Interviewer: A leucine on a glycine-rich loop stands out at this site. The target is a PknH-like extracellular domain-containing protein from Streptomyces, possibly one domain of it, and the binder is a nanobody.

Target: MALLTKPLLTSALLPLSQMPAGWSTDNSSTSSGDKTFCDYRQPHKAQVQVFRTFQKGGGLTATVASVGLRQYASASDAAESFAAMEKALESCHKETYQGSVLKYSPMSVDKLGDSSLGVRIDSDGTTALQQFTLDGPTLINVGTGGLADAEADTAIKLLRDQVDRYEAAARQ

Starting nanobody: DVQLQASGGGSVQAGGSLRLSCVASQNILGSPFVGWYRQVPGSQRERVALIFFDLIFLAGSVEGRFTISRDNAKNSIYLQMNNLKPEDSAVYYCRANKKRTYWGQGTQVTVSS

A model of the two together, with the target as the first chain:
């Protein structure tokens, strides 16, 4: 997989046109992704990272999604970062974040790229699904969440679509 | 007896700014789901801004103009509204979900042309 410039990596993010019906783009999401899982600390800093967020509906039952690409200096750096996250999740099943208990459980994910990992996060009736795929020098992330249903079928499809789009862009 | 208290509404001319505050009597605004909604008469409440865990979502109509923030030490969330337009006129409600849904009582924002 070739290293991409930030503009090319940005263009490899899923566009709104590849989202299911009823989703819209939210371009205001700026911060964060600084939250980690339990004691996970990134062993390497990504050189380029981009993300895009989406929301479904504007009503009382908020449903959200995010797609992200974190590109490291090498495939080795990306693989070490993925392995460290995987190890942290093996030993931690809950933590307290800002006064709320977050419960972590495994989520089944499709085997894509070099390796894939899924985690379900539950807190007081709010659910988030986070999926990660290691693909060469890049860690691909797809998240979904909501109050009643975190759109698990949508999350699975979005991960496959995001991986496919990234691989198409990273081919020479 | 947990309550959300919304304040900071008022009347401004188009292009003006307002800052809404929402404070809770307990640590309910540290929840993974907090936000601001607005309602005009005859319409349903619509989401304006949401903090979902550590992510922030804004409605497309307010993107680039509004900012949501949280101060856990004060058990408060805020909505900074800049470059206000007449279509932003509404009653604004804060919301938190922690085991159940909590709503503030609303604060009126009126933007004149």

Where does that leucine fit in?

Designer: It is target Leu60, met by the binder's Tyr37, Arg95 and Trp103. Nearby, the binder's CDR2 loop lays Phe52, Phe53 and Phe57 against the target's strands. Numbering is sequential along each chain, with no antibody scheme. Every structure and verdict here is computed, with nothing measured.

Interviewer: How would the first candidate, F52L with K98P, change engagement?

Designer: Predicted engagement weakens sharply. Originally, binder Phe52 covers target Val64, Thr126, Ala128, Gly145 and Gly146, while Lys98 in CDR3 bonds to target Gly99's backbone and touches Asp124. The candidate has no reliable pose, so neither swap can be singled out.

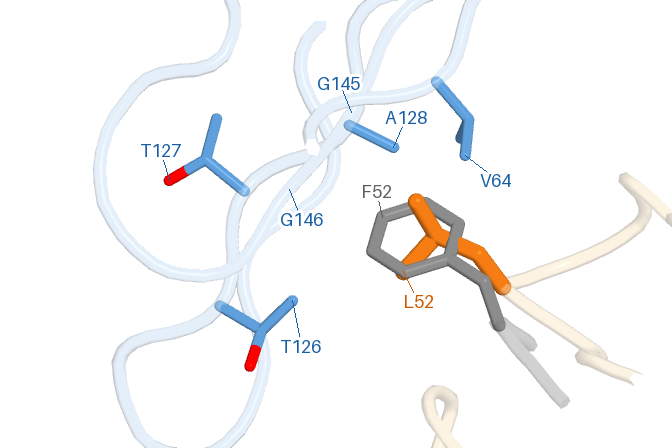
F52L near target Val64, Thr126 and Gly145, with the old side chain gray, the new one orange and target residues blue. Here and below, any dashes link polar atoms that lie close in one sampled model; the text goes by what most predictions agree on, which may be fewer bonds.

Interviewer: Is F53Y with N97H better, worse or a tie?

Designer: Better, as modelled, and it becomes the baseline. Tyr53 keeps the ring's contacts with target Leu102, Ile121 and Ala128, and adds hydrogen bonds to Thr126 and Ser123's backbone. A hydroxyl plausibly suits this greasy patch with a polar rim. In CDR3, His97 retains target Leu147 and also reaches Gly125, so either swap may contribute.

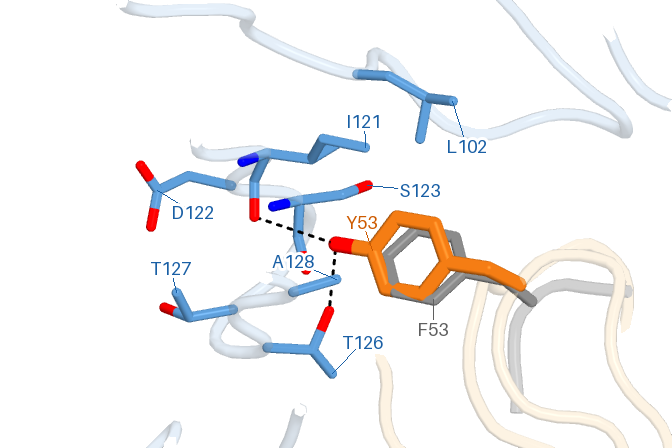
F53Y beside target Leu102, Ile121, Ser123 and Thr126.

Interviewer: Is the binder improved by F52L with K98R?

Designer: It appears not; predicted binding worsens. Leu52 keeps only target Gly145, giving up Val64, Thr126 and Gly146. Arg98 adds a salt bridge to target Asp124 and a hydrogen bond to Ser100, yet the pair still loses.

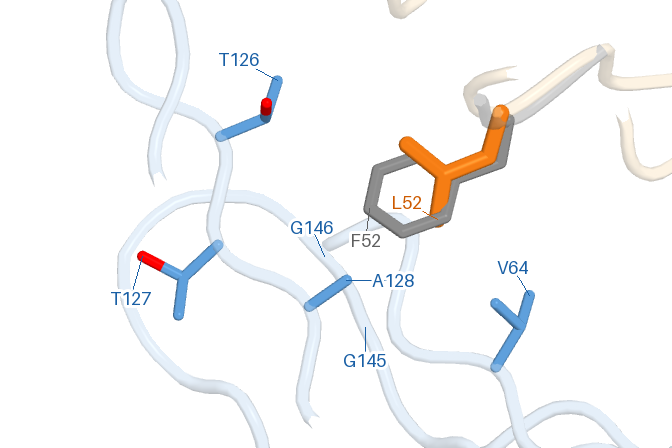
F52L among target Val64, Thr126, Gly145 and Gly146.

Interviewer: Would you keep or drop L50E with T101I?

Designer: Drop it; predicted binding suffers badly. Leu50 in CDR2 grazes target Val64, whereas Glu50 finds no lasting partner, perhaps because a charge fits poorly there. Ile101 in CDR3 sits more firmly against target Leu147 than threonine does, but binder Arg95 loses its bond to the Leu60 backbone.

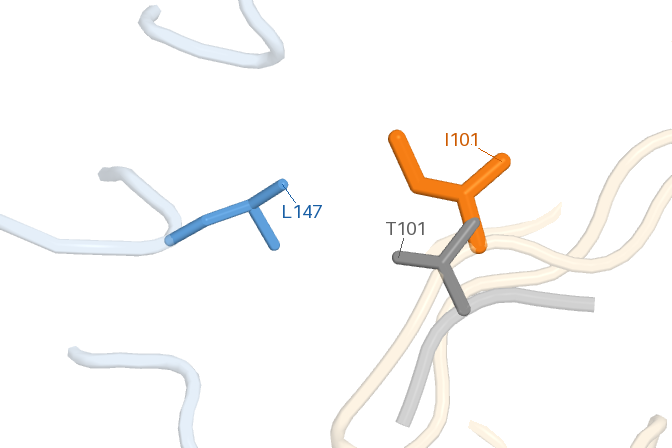
T101I next to target Leu147.

Interviewer: What do F52V and Y53P do to engagement?

Designer: They greatly weaken it in the prediction, leaving no trustworthy pose. Both rings facing the target's strands go at once. Valine has less reach, and proline lacks the hydroxyl and constrains the backbone, so both are plausible causes.

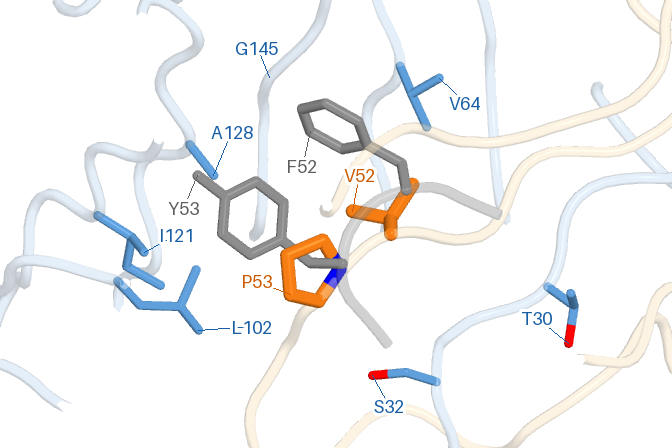
Y53P and F52V with target Val64, Leu102, Ile121 and Gly145.

Interviewer: How would you tag S31G with Y53F?

Designer: Worse, by the prediction. Phe53 still fills the patch at target Leu102 and Ile121 but loses the hydrogen bonds to Ser123 and Thr126. In CDR1, Gly31 trades light contact for a backbone bond to target Ser100. This suggests the hydroxyl helps, though it is not isolated.

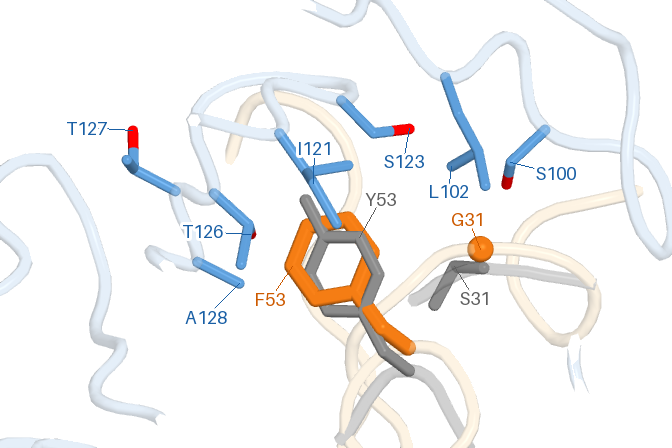
Y53F and S31G near target Ser100, Ile121, Ser123 and Thr126.

Interviewer: Do L50I and D54E improve things?

Designer: Apparently not; modelled binding declines. Ile50 skims target Val64 just as leucine does. The longer Glu54 keeps target Lys35, shifts its backbone bonding from Gly33 to Ser31, and bonds to Tyr97. Binder Lys98 loses its bond to target Gly99, but the contacts don't clearly explain the decline.

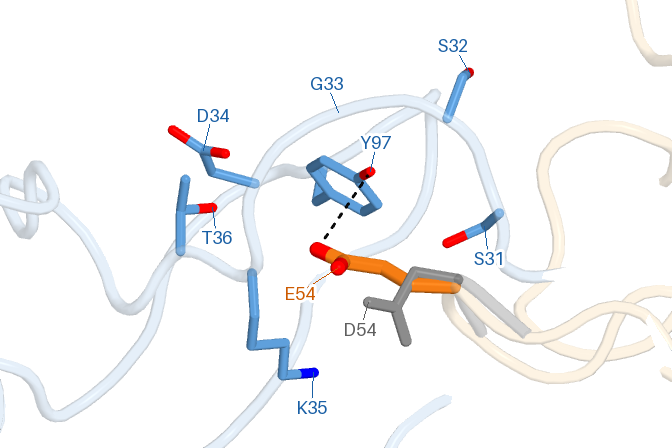
D54E beside target Ser31, Gly33, Lys35 and Tyr97.

Interviewer: Keep or drop L58F with K99H?

Designer: Either way; predicted binding hardly shifts, so the baseline stays. At CDR2 position 58, both residues only brush the target loop around Asp26 and Asn27. His99 in CDR3 preserves lysine's backbone-to-backbone bond with target Asp124, which needs no particular side chain.

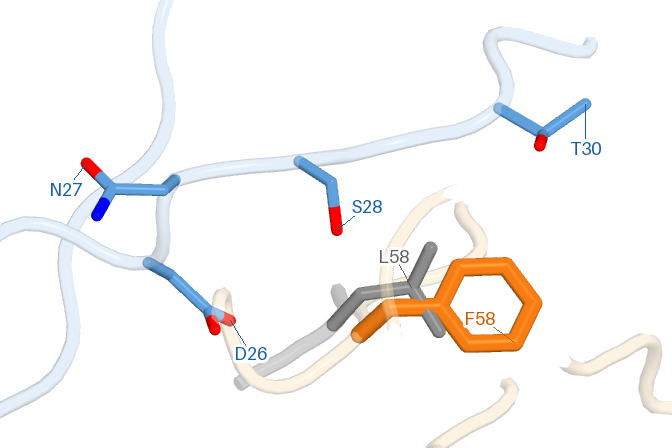
L58F by target Asp26, Asn27 and Ser28.

Interviewer: How would F57G with R95H change engagement?

Designer: Computed engagement falls steeply. Glycine gives up the ring's contacts with target Thr53 and Val64 and scarcely reaches Asp26. The shorter His95 loses arginine's bond to the target Leu60 backbone, and binder Tyr37 leaves Leu60 too. Two separate footholds seem to go together.

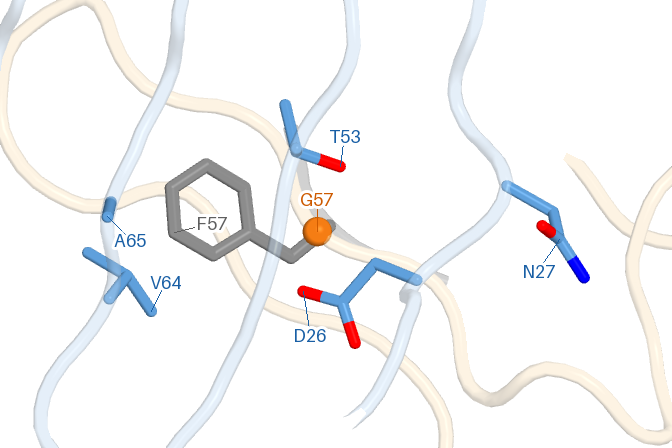
F57G near target Asp26, Thr53 and Val64.

Interviewer: Better, worse or a tie for G30S with F33M?

Designer: Predicted to be better, so both CDR1 swaps enter the baseline. Ser30 keeps the backbone bond to target Ser100 and adds contact with Gly99. Met33 touches target Ala62 and Leu147 more lightly than phenylalanine does. Binder Tyr37 and Asn72 gain bonds to the backbones of target Gly59 and Gln98, so the benefit may come from resettling of the interface.

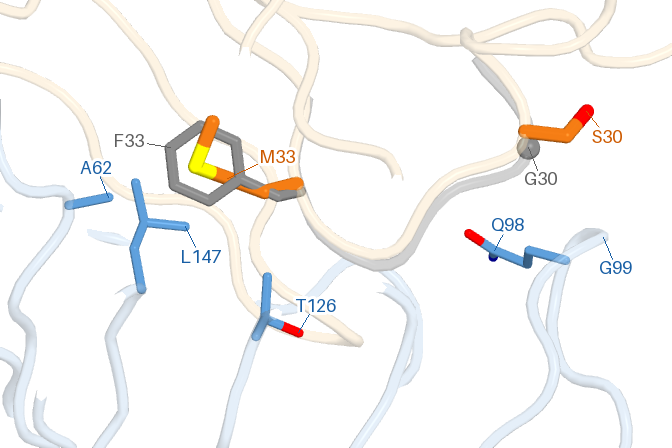
G30S and F33M with target Ala62, Gly99 and Leu147.

Interviewer: Is the binder improved by F52L with L55M?

Designer: It appears so in the model, and this is the new baseline. Leu52 holds target Thr126 and Gly145 but releases Val64 and Gly146. Met55 grazes target Gln130, where leucine grazes Ser29, Thr30 and Ser66. Binder Pro32 gains target Ser100, and Met33 settles against Leu147. Since F52L also appears in losing candidates, its effect probably depends on the accompanying swap or the altered CDR1.

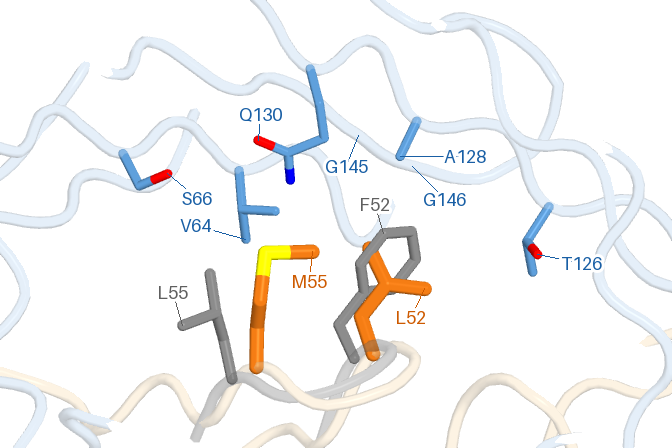
F52L and L55M near target Thr126, Gln130 and Gly145.

Interviewer: Would you keep Y53H with R95K?

Designer: Drop it; expected binding suffers. His53 still hydrogen-bonds to target Thr126 but loses the bond to its backbone and the contact with Ser123. Lys95 retains the charge but not arginine's bond to the target Leu60 backbone. Similar chemistry seems insufficient without the same reach and shape.

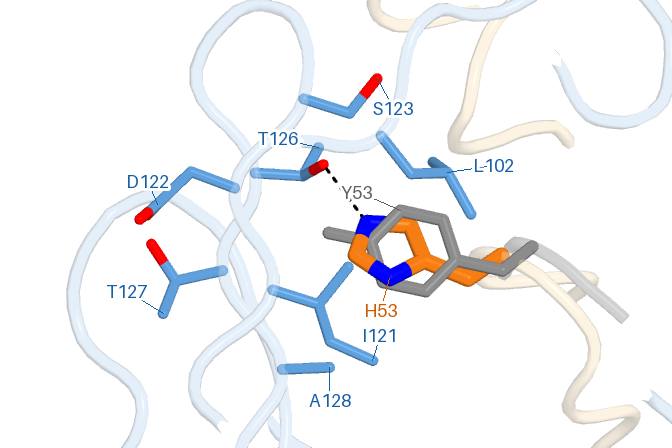
Y53H among target Leu102, Ile121, Ser123 and Thr126.

Interviewer: What happens to engagement with K98R and K99G?

Designer: It is essentially unchanged in the prediction, and the baseline stands. Arg98 adds a salt bridge to target Asp124 and a bond to Gly99's backbone. Gly99 of the binder loses lysine's side-chain contact with Asp124 but keeps the backbone bond. The added bonds bring no net gain.

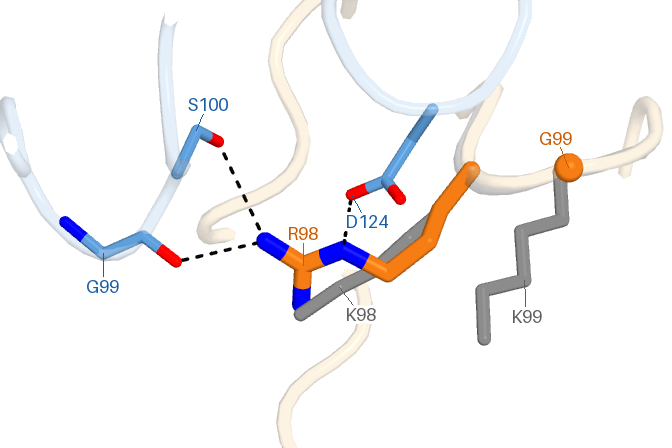
K98R and K99G beside target Gly99, Ser100 and Asp124.

Interviewer: Which tag goes on L58F with K98R?

Designer: Worse, as computed. Phe58 loses leucine's backbone bond with target Asn27 and only skims that loop. Arg98 again forms its salt bridge with target Asp124. Each swap also appears in a tie, so neither is clearly harmful alone.

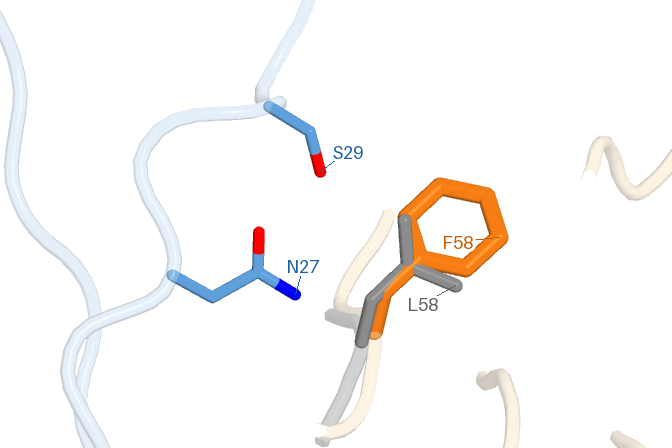
L58F near target Asn27 and Ser29.

Interviewer: Do S30G and H97N make an improvement?

Designer: It seems not; predicted binding drops. Both restore starting residues. Gly30 keeps the backbone bond to target Ser100, while Asn97 keeps Leu147 but loses Gly125. This supports retaining serine and histidine without showing which matters more.

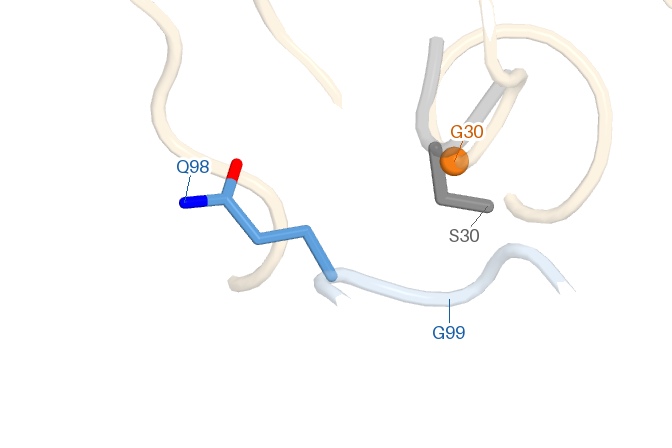
S30G next to target Gln98 and Gly99.

Interviewer: Keep or drop L58F with K99G?

Designer: Either way; modelled binding stays about level, and the baseline remains. This time Phe58 preserves the backbone bond with target Asn27, and binder Gly99 preserves the one with Asp124. Both positions seem to work mainly through the main chain.

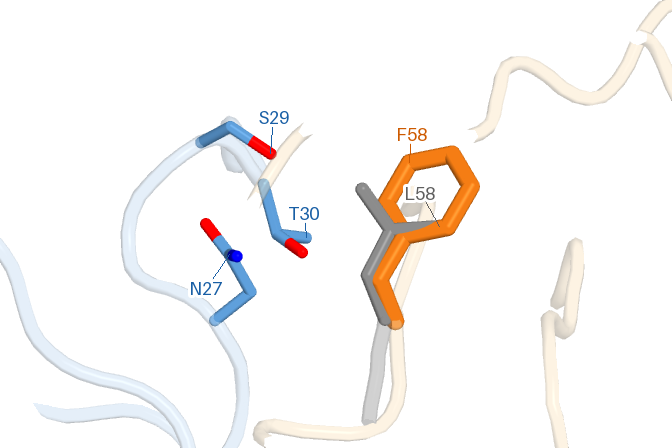
L58F by target Asn27, Ser29 and Thr30.

Interviewer: How would R95A with T101D change engagement?

Designer: The prediction is much weaker engagement. Ala95 touches target Leu60 but cannot make arginine's hydrogen bond. Asp101 also meets Leu60, where threonine grazes Leu147, putting a charge beside a greasy side chain. Binder Tyr37 and Tyr53 lose bonds to the backbones of target Gly59 and Thr126, suggesting wider disruption.

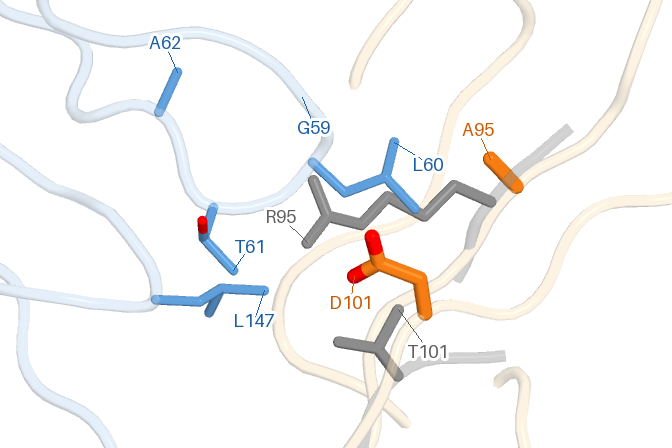
R95A and T101D around target Gly59, Leu60 and Leu147.

Interviewer: Which design comes out best overall?

Designer: The one carrying G30S, F33M, F52L, F53Y, L55M and N97H. It is predicted to bind far better than the start, with a confidently modelled interface.

Its sequence: DVQLQASGGGSVQAGGSLRLSCVASQNILSSPMVGWYRQVPGSQRERVALILYDMIFLAGSVEGRFTISRDNAKNSIYLQMNNLKPEDSAVYYCRAHKKRTYWGQGTQVTVSS

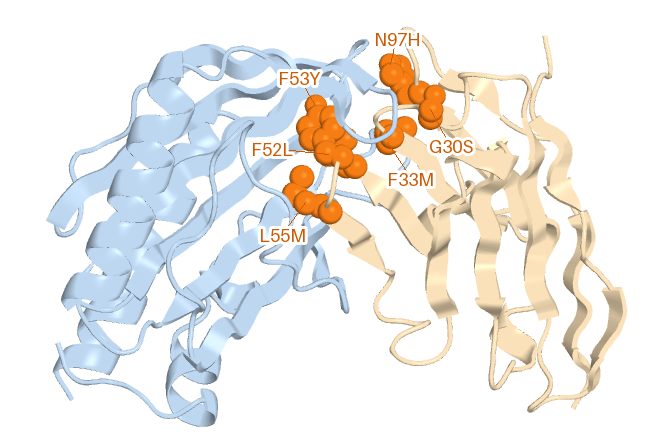
The final complex, with the target pale blue, the binder pale orange and side chains that differ from the start as orange spheres.

Interviewer: What does this target want from a binder?

Designer: The predictions favor tyrosine at binder position 53, its ring against target Leu102, Ile121 and Ala128 and its hydroxyl available to Thr126. They favor Arg95 bonding to target Leu60's backbone, with Tyr37 and Trp103 against that leucine, and Phe57 covering target Thr53 and Val64. Position 52 takes a sizeable hydrophobic residue, with leucine succeeding only alongside Ser30, Met33 and Met55. His97 suits target Gly125 and Leu147. Binder framework residues Arg47, Glu63, Arg70 and Asn72 supply further polar contacts, though no swap tests them.

Positions 58 and 99 look more tolerant when their backbone bonds survive, and a salt bridge from position 98 brings no evident benefit. The predictions argue against replacing Tyr53 or Arg95, stripping Phe57, adding proline at 53 or 98, and placing acids at 50 or 101. Every candidate changes a pair of residues, so these preferences for single positions remain inferences.